Engineer: The site on this target, the ATP synthase epsilon chain from Pseudomonadota, mixes oily side chains with charged ones across strands and helices. How does a nanobody cover the oily parts without stranding a charge away from water?

The target sequence is MRLRLTSLGEVLIDAEVKSVRAEDGSGAFGILPRHVDFLTALSVGVLTWHDTDNTAHHCAVRGGVLTVNDGDVAVATREGVVDDDLNHLESTVLASFRSRDEEEQKARLGGHQLGLRVAREILRYLNPGRGGLP

The starting nanobody is QVKLEESGGGLVQAGGSLRLSCAASGRTFLIVLMGWFRQTPGKERELVAAIAIGSRRRHYADSVKGRFTISRDNAKSTVYLQMNSLKPEDTAVYYCAAFDVDLTDQYWGPGTQVTVSS

Predicted structure:
């Protein structure tokens, strides 16, 4: 199973993996080989994958979209930080990401809230009958 | 940072066909969702069709299912709307829209007029 993660057009992760764990508005979820096609908006959180040696790796992500097509996982995010220290990611990096999102949300009025509703409606329509999308 | 331009609109008789194009330029690697919307004077814009970049799933409004097809050309950063069996009620300004990875930034084209005569 291939995992490819991009941030602002740059490839941060491109690896063969055994599993991927991520978070969306409905909570944490896992992807294994031969997973069905899937589409979701990621929350601020830590994406975890296991390589072919079963070693865990971590990347903090600031939002984005995760897709699964034919068992391969693609992630596009605004910002990703790869670090072996999960405690640093969860305690320091995620706090920084959430603070940045709050500042950007305060600076964005009216029109950005409408755009978010439209994008969420499109995601809902693209996955009818699934309750896992925000 | 992303610019959208629609083309392919015009005047067509009922039962005819048109193909709309939406060319994206700039930082197109940021885009994760694209869709077509339409608006008639005095009414709110409505979603016509949508696609997620890298997904095989498509969505269509009930009023256009079976008549309209959305598609994408990855090499050209272009999304198309094939409009068949057109009806006078399909007359509207058609807008292309795109949404980036944070789903809060949105980009809109200037719109293209579609007019379907009886």

Analyst: Each design tests that balance against the incumbent, the best design so far. All structures and binding effects here are predicted by computation, and none is measured. Numbering runs sequentially along each chain rather than following an antibody scheme.

Engineer: What happens with p.Arg27Lys in the binder's CDR1 and p.Leu103Arg in CDR3?

Analyst: The pair is predicted to be harmful. Binder Arg27 only grazes target Leu8, while binder Leu103 rests against target Val65 and Ala119. A charge in that nonpolar spot is the likelier problem, but the variant has no reliable pose and the changes are not separated.

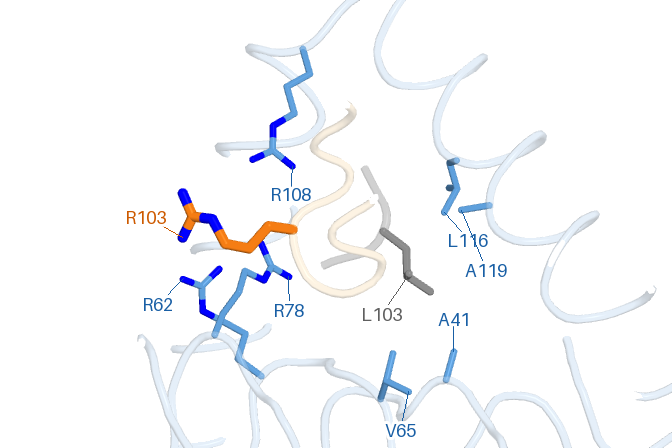
Binder p.Leu103Arg, overlaid on the earlier pose near target Val65 and Ala119, with the old side chain gray, the new one orange and target residues blue. Only one of the repeated predictions is pictured each time, with dashes for its possible hydrogen bonds; the discussion ignores those that don't recur across predictions.

Engineer: And p.Ala50Asp, in CDR2?

Analyst: That is predicted to be very harmful. Binder Ala50 touches Ile122 on a target helix, and with aspartate the complex cannot be placed confidently. A carboxylate there would probably shed water without finding a partner.

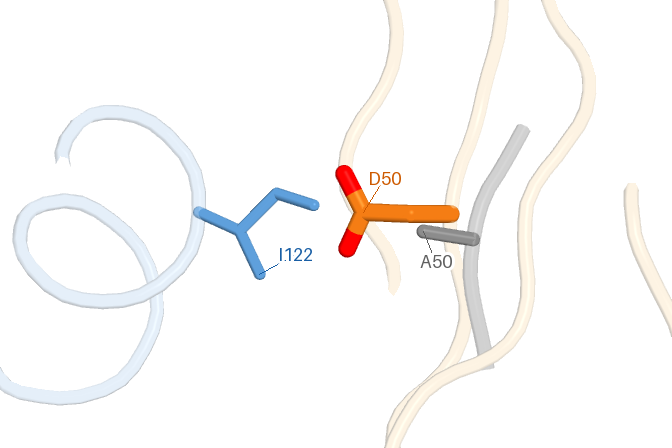
Binder p.Ala50Asp beside target Ile122.

Engineer: How about p.Ala50Gln?

Analyst: It too is predicted to be very harmful, and again no dependable pose emerges. Glutamine is neutral, so charge cannot be the whole explanation. Both replacements are larger and more polar than alanine, which suggests a tight, oily space beside target Ile122.

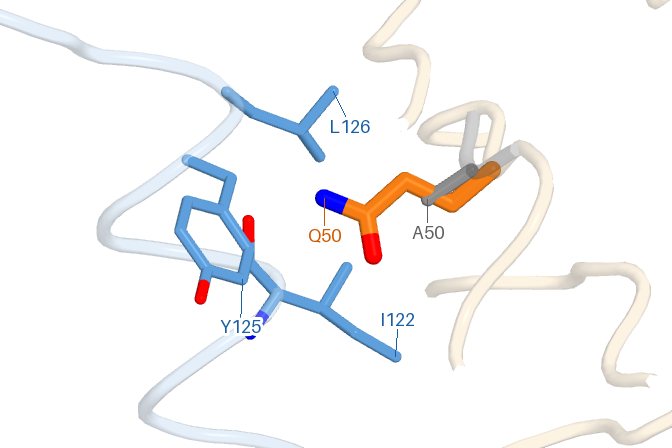
Binder p.Ala50Gln, overlaid on the earlier pose near target Ile122, Tyr125 and Leu126.

Engineer: What about p.Arg57Trp in CDR2 with p.Thr104Arg in CDR3?

Analyst: Together they are predicted to be helpful, and this design becomes the incumbent. Binder Arg57 lies against target Leu126. Tryptophan keeps that contact, spreads over target Phe38, Leu39 and Thr67, and hydrogen-bonds to the Phe38 backbone. Binder Thr104 hydrogen-bonds to target Arg108 and His112 and touches Leu116. Arginine trades these for salt bridges to target Asp101 and Glu104, though it sits near the positive Arg62 and Arg78.

The pose also moves: binder Ser55 gains a hydrogen bond to target Thr67, while CDR1 loses some contact with target Leu8, Gly9 and Ile122. Either change could supply the gain.

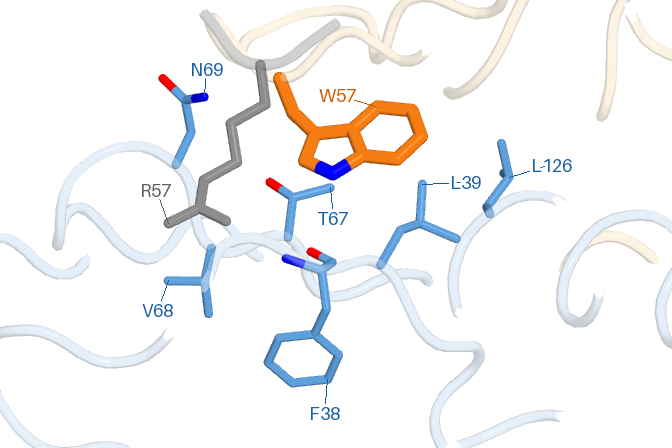
Binder p.Arg57Trp near target Phe38, Leu39, Thr67 and Leu126, with the old binder overlaid on the new pose.

Engineer: Suppose p.Trp57Arg is combined with p.Gln106Leu in CDR3?

Analyst: The combination is predicted to be harmful. Binder position 57 is left with only target Leu126, and position 106 moves from target Val118 to Gly115. The binder settles differently and its Ser55 loses the hydrogen bond. This fits a useful role for the broad tryptophan ring, although Leu106 may share the blame.

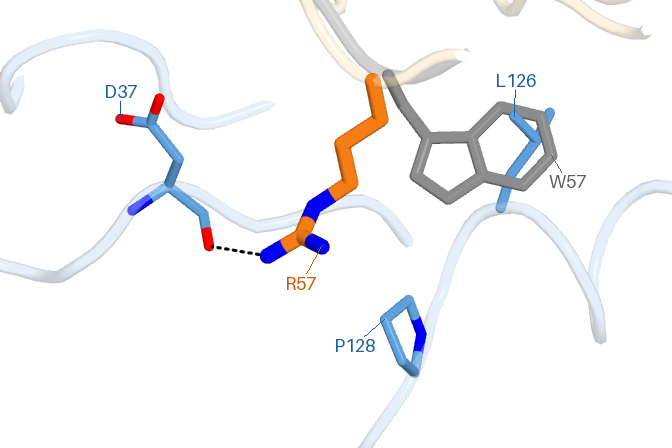
Binder p.Trp57Arg near target Asp37, Leu126 and Pro128, with the old binder overlaid on the new pose.

Engineer: What does p.Asp105Glu do in CDR3?

Analyst: It is predicted to be harmless, with no real gain, so the incumbent stays. Either acid forms a salt bridge to target Arg108, whose flexible side chain can presumably accommodate the extra length. Elsewhere, binder Glu44 comes near target Glu121, a potentially repulsive pairing.

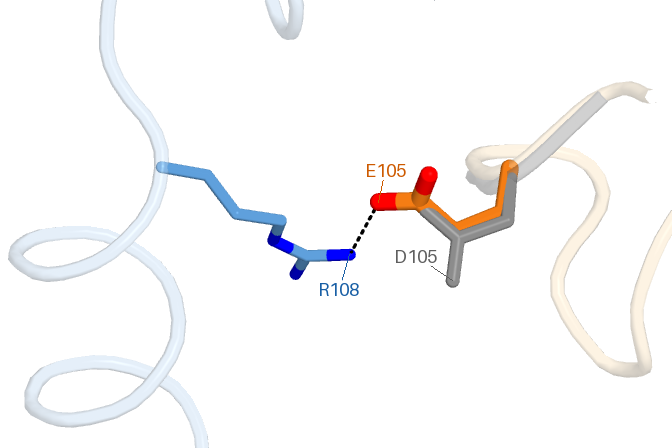
Binder p.Asp105Glu beside target Arg108.

Engineer: And p.His59Met in CDR2 with p.Asp102Trp in CDR3?

Analyst: This design is predicted to be severely harmful. In the incumbent, binder His59 hydrogen-bonds to the backbone of target Tyr125 and touches Leu126, while binder Asp102 pairs with target Arg78. Methionine cannot reproduce that hydrogen bond, and tryptophan may be too bulky, but without a trustworthy pose neither explanation is established.

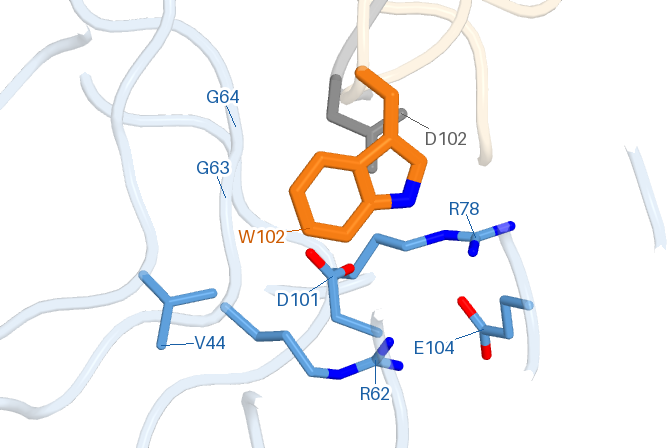
Binder p.Asp102Trp near target Arg62, Gly63, Gly64 and Arg78.

Engineer: How does p.Asp100Glu fare in CDR3?

Analyst: It is predicted to be harmful. Both the old and new binder side chains form a salt bridge with target Arg78, so the contacts do not explain the loss.

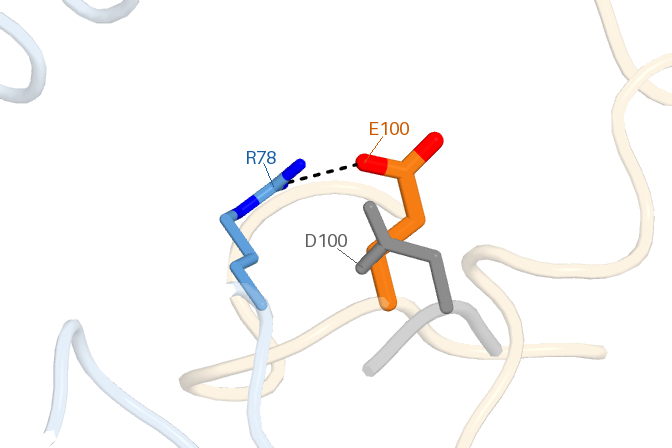
Binder p.Asp100Glu beside target Arg78.

Engineer: What about p.Asp102Ser with p.Asp105Gln?

Analyst: Making both changes is predicted to be harmful. Binder Ser102 gives up the salt bridge to target Arg78 and finds no lasting contact. Binder Gln105 gives up the one to target Arg108, merely brushing that residue and His112. Small gains elsewhere apparently cannot compensate when neither replacement offers a firm interaction of its own.

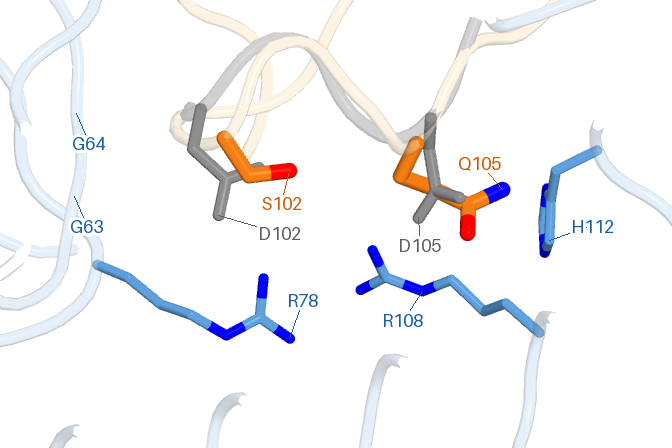
Binder p.Asp102Ser and p.Asp105Gln near target Arg78, Arg108 and His112.

Engineer: And p.Leu30Phe in CDR1 with p.Arg56Thr in CDR2?

Analyst: These are predicted to be harmful together. Binder Leu30 has only a light contact with target Leu8, whereas binder Arg56 forms a salt bridge with target Asp72. Short, neutral threonine cannot replace that pairing, a plausible cause, but the pose is uncertain and phenylalanine may contribute.

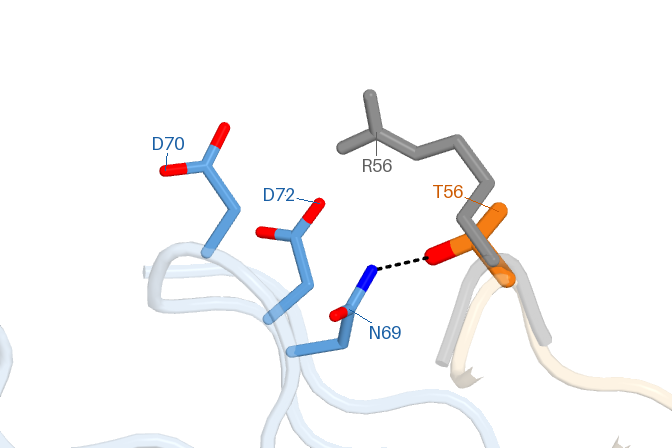
Binder p.Arg56Thr near target Asn69, Asp70 and Asp72.

Engineer: What comes of p.Trp57Pro with p.Arg104Ile?

Analyst: The design is predicted to be very harmful, and it yields no credible pose. Proline removes the binder's ring from target Phe38, Leu39, Thr67 and Leu126 and constrains the backbone. Isoleucine cannot form salt bridges with target Asp101 and Glu104. Either loss could matter.

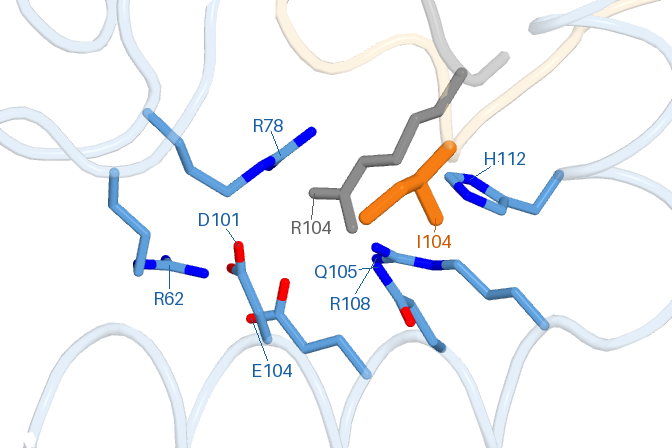
Binder p.Arg104Ile near target Arg62, Arg78, Asp101 and Glu104.

Engineer: What about p.Gly54Phe, in CDR2?

Analyst: It is predicted to be strongly helpful and gives a new incumbent. Binder Gly54 just reaches target Ala74, while phenylalanine lies across Val65, Thr67, Ala74, Val75 and Ala76 on the target's strands. These small side chains seem to offer a shallow, largely nonpolar bed for a ring. Binder Arg56 and Trp57 also gain hydrogen bonds with target Asn69, though binder Val32 loses touch with target Val65. Because the change comes alone, it gets the credit.

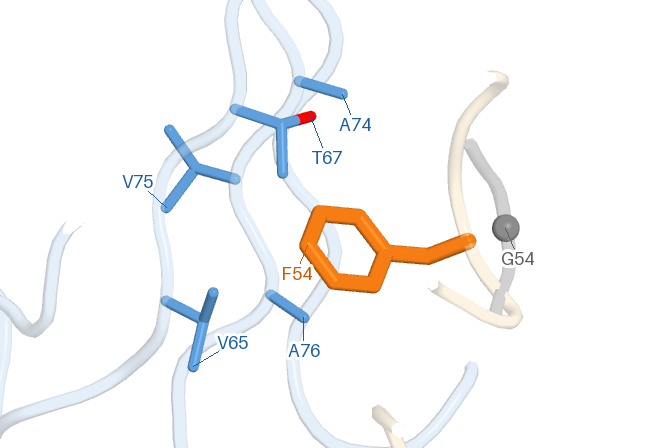
Binder p.Gly54Phe against target Val65, Thr67, Ala74, Val75 and Ala76.

Engineer: And p.Trp57Gln with p.Leu103Ile?

Analyst: That pairing is predicted to be very harmful. Glutamine lacks the flat surface that binder Trp57 presents to target Phe38, Leu39, Thr67 and Leu126. Isoleucine branches closer to the backbone than binder Leu103 and may fit less well against target Val65 and Leu123. The pose is unreliable, so both remain suspects.

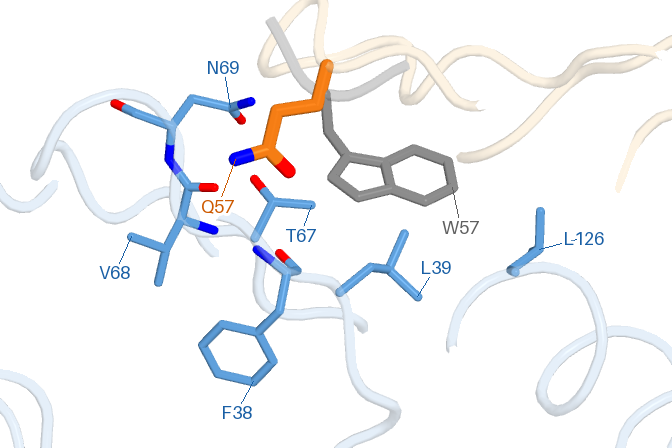
Binder p.Trp57Gln, overlaid on the earlier pose near target Phe38, Leu39, Thr67 and Leu126.

Engineer: What does p.Phe29Leu do in CDR1?

Analyst: By itself it is predicted to be harmless, and the incumbent is unchanged. Binder Phe29 skims target Leu8, while the new leucine and its neighbor Leu30 both sit against it. Extra contact at this loop appears to count for little.

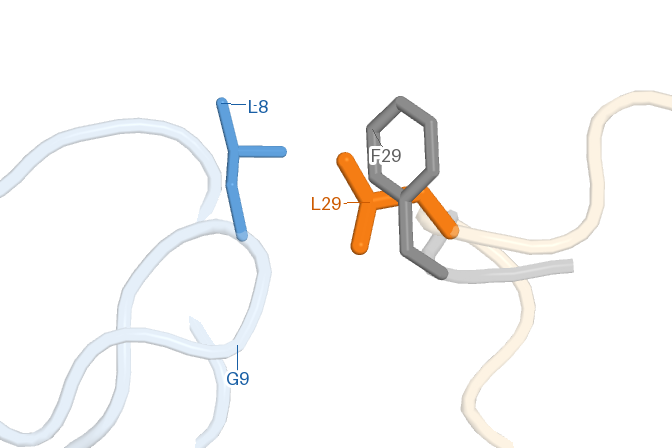
Binder p.Phe29Leu near target Leu8 and Gly9.

Engineer: How about p.Leu33Tyr in CDR1 with p.Asp100Glu?

Analyst: Jointly they are predicted to be severely harmful, with no convincing pose. Binder Leu33 lightly touches target Leu39 and Leu126, and binder Asp100 pairs with target Arg78. Glutamate alone is already unfavorable in an earlier design. The larger loss here hints that tyrosine adds crowding, though the incumbent now differs too.

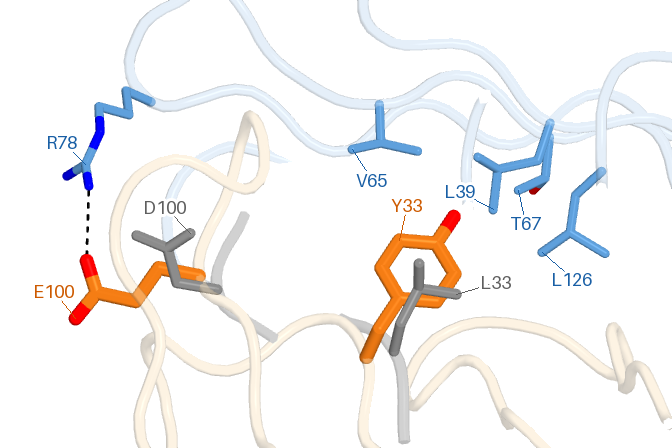
Binder p.Leu33Tyr and p.Asp100Glu near target Leu39, Arg78 and Leu126.

Engineer: And p.Phe29Leu with p.Asp102Leu?

Analyst: This pair is predicted to be helpful and is carried forward as the incumbent. Binder Leu29 only grazes target Leu8, as phenylalanine does. Binder Leu102 exchanges a salt bridge with target Arg78 for close contact with Gly63 and Arg78. Binder Leu30 gains contact with target Leu8 and Arg78, while binder Asp100 loses its salt bridge and binder Arg104 nears the positive target Arg62.

Since p.Phe29Leu alone makes little difference, Leu102 is the likely source of the gain. Arginine has a hydrocarbon stem, and leucine may fit beside it where serine is too small and tryptophan too large, although those two each come with another change.

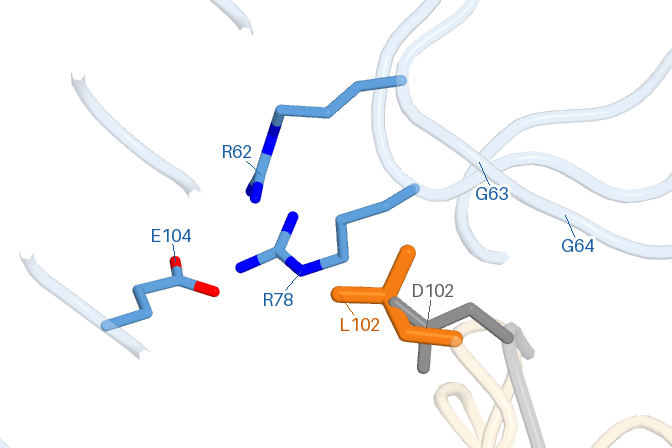
Binder p.Asp102Leu near target Gly63, Gly64 and Arg78.

Engineer: What about p.Asp105Thr?

Analyst: It is predicted to be harmless but no improvement, so the incumbent stands. Binder Thr105 replaces the salt bridge to target Arg108 with a hydrogen bond, and binder Leu29 moves against target Leu8. A polar link to Arg108 may be enough without a charge.

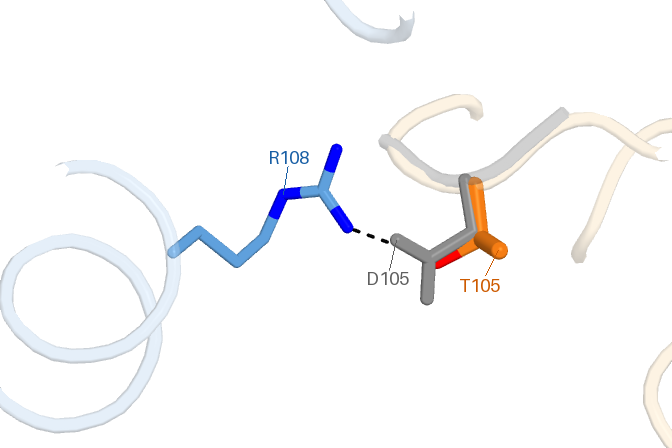
Binder p.Asp105Thr beside target Arg108.

Engineer: Which design is best overall?

Analyst: The one carrying p.Phe29Leu, p.Gly54Phe, p.Arg57Trp, p.Asp102Leu and p.Thr104Arg. It is predicted to be far better than the start, with a confidently modelled interface.

Its sequence is QVKLEESGGGLVQAGGSLRLSCAASGRTLLIVLMGWFRQTPGKERELVAAIAIFSRWRHYADSVKGRFTISRDNAKSTVYLQMNSLKPEDTAVYYCAAFDVLLRDQYWGPGTQVTVSS

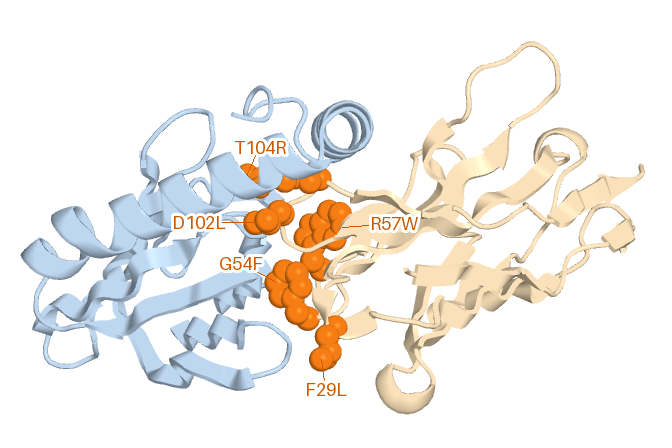
The whole final complex, with the target pale blue, the binder pale orange and side chains that differ from the start as orange spheres.

Engineer: So what does this target want from a binder?

Analyst: The predictions favor broad nonpolar coverage of its strands. The clearest case is binder Phe54 over target Val65, Thr67 and Ala74 to Ala76. Binder Trp57 beside target Leu39 and Leu126 also looks valuable, though it is never changed alone. They favor leucine at binder 102 against target Gly63 and Arg78, and keeping Leu103 against target Val65 and Leu123. Binder Phe37, Leu47, Ala50 and Phe99 cover the target's oily helix from Val118 to Leu126.

Around these contacts, the favored design pairs binder Arg56 with target Asp70 and Asp72, and binder Arg104 with target Asp101 and Glu104. Binder 105 can be an acid or threonine that reaches target Arg108, and binder 29 tolerates leucine or phenylalanine.

The predictions argue against larger polar residues at binder 50, glutamate at 100, and dropping salt bridges with nothing in their place. Less certainly, they disfavor charge at 103, extra bulk at 33, tryptophan at 102 and losing the ring at 57.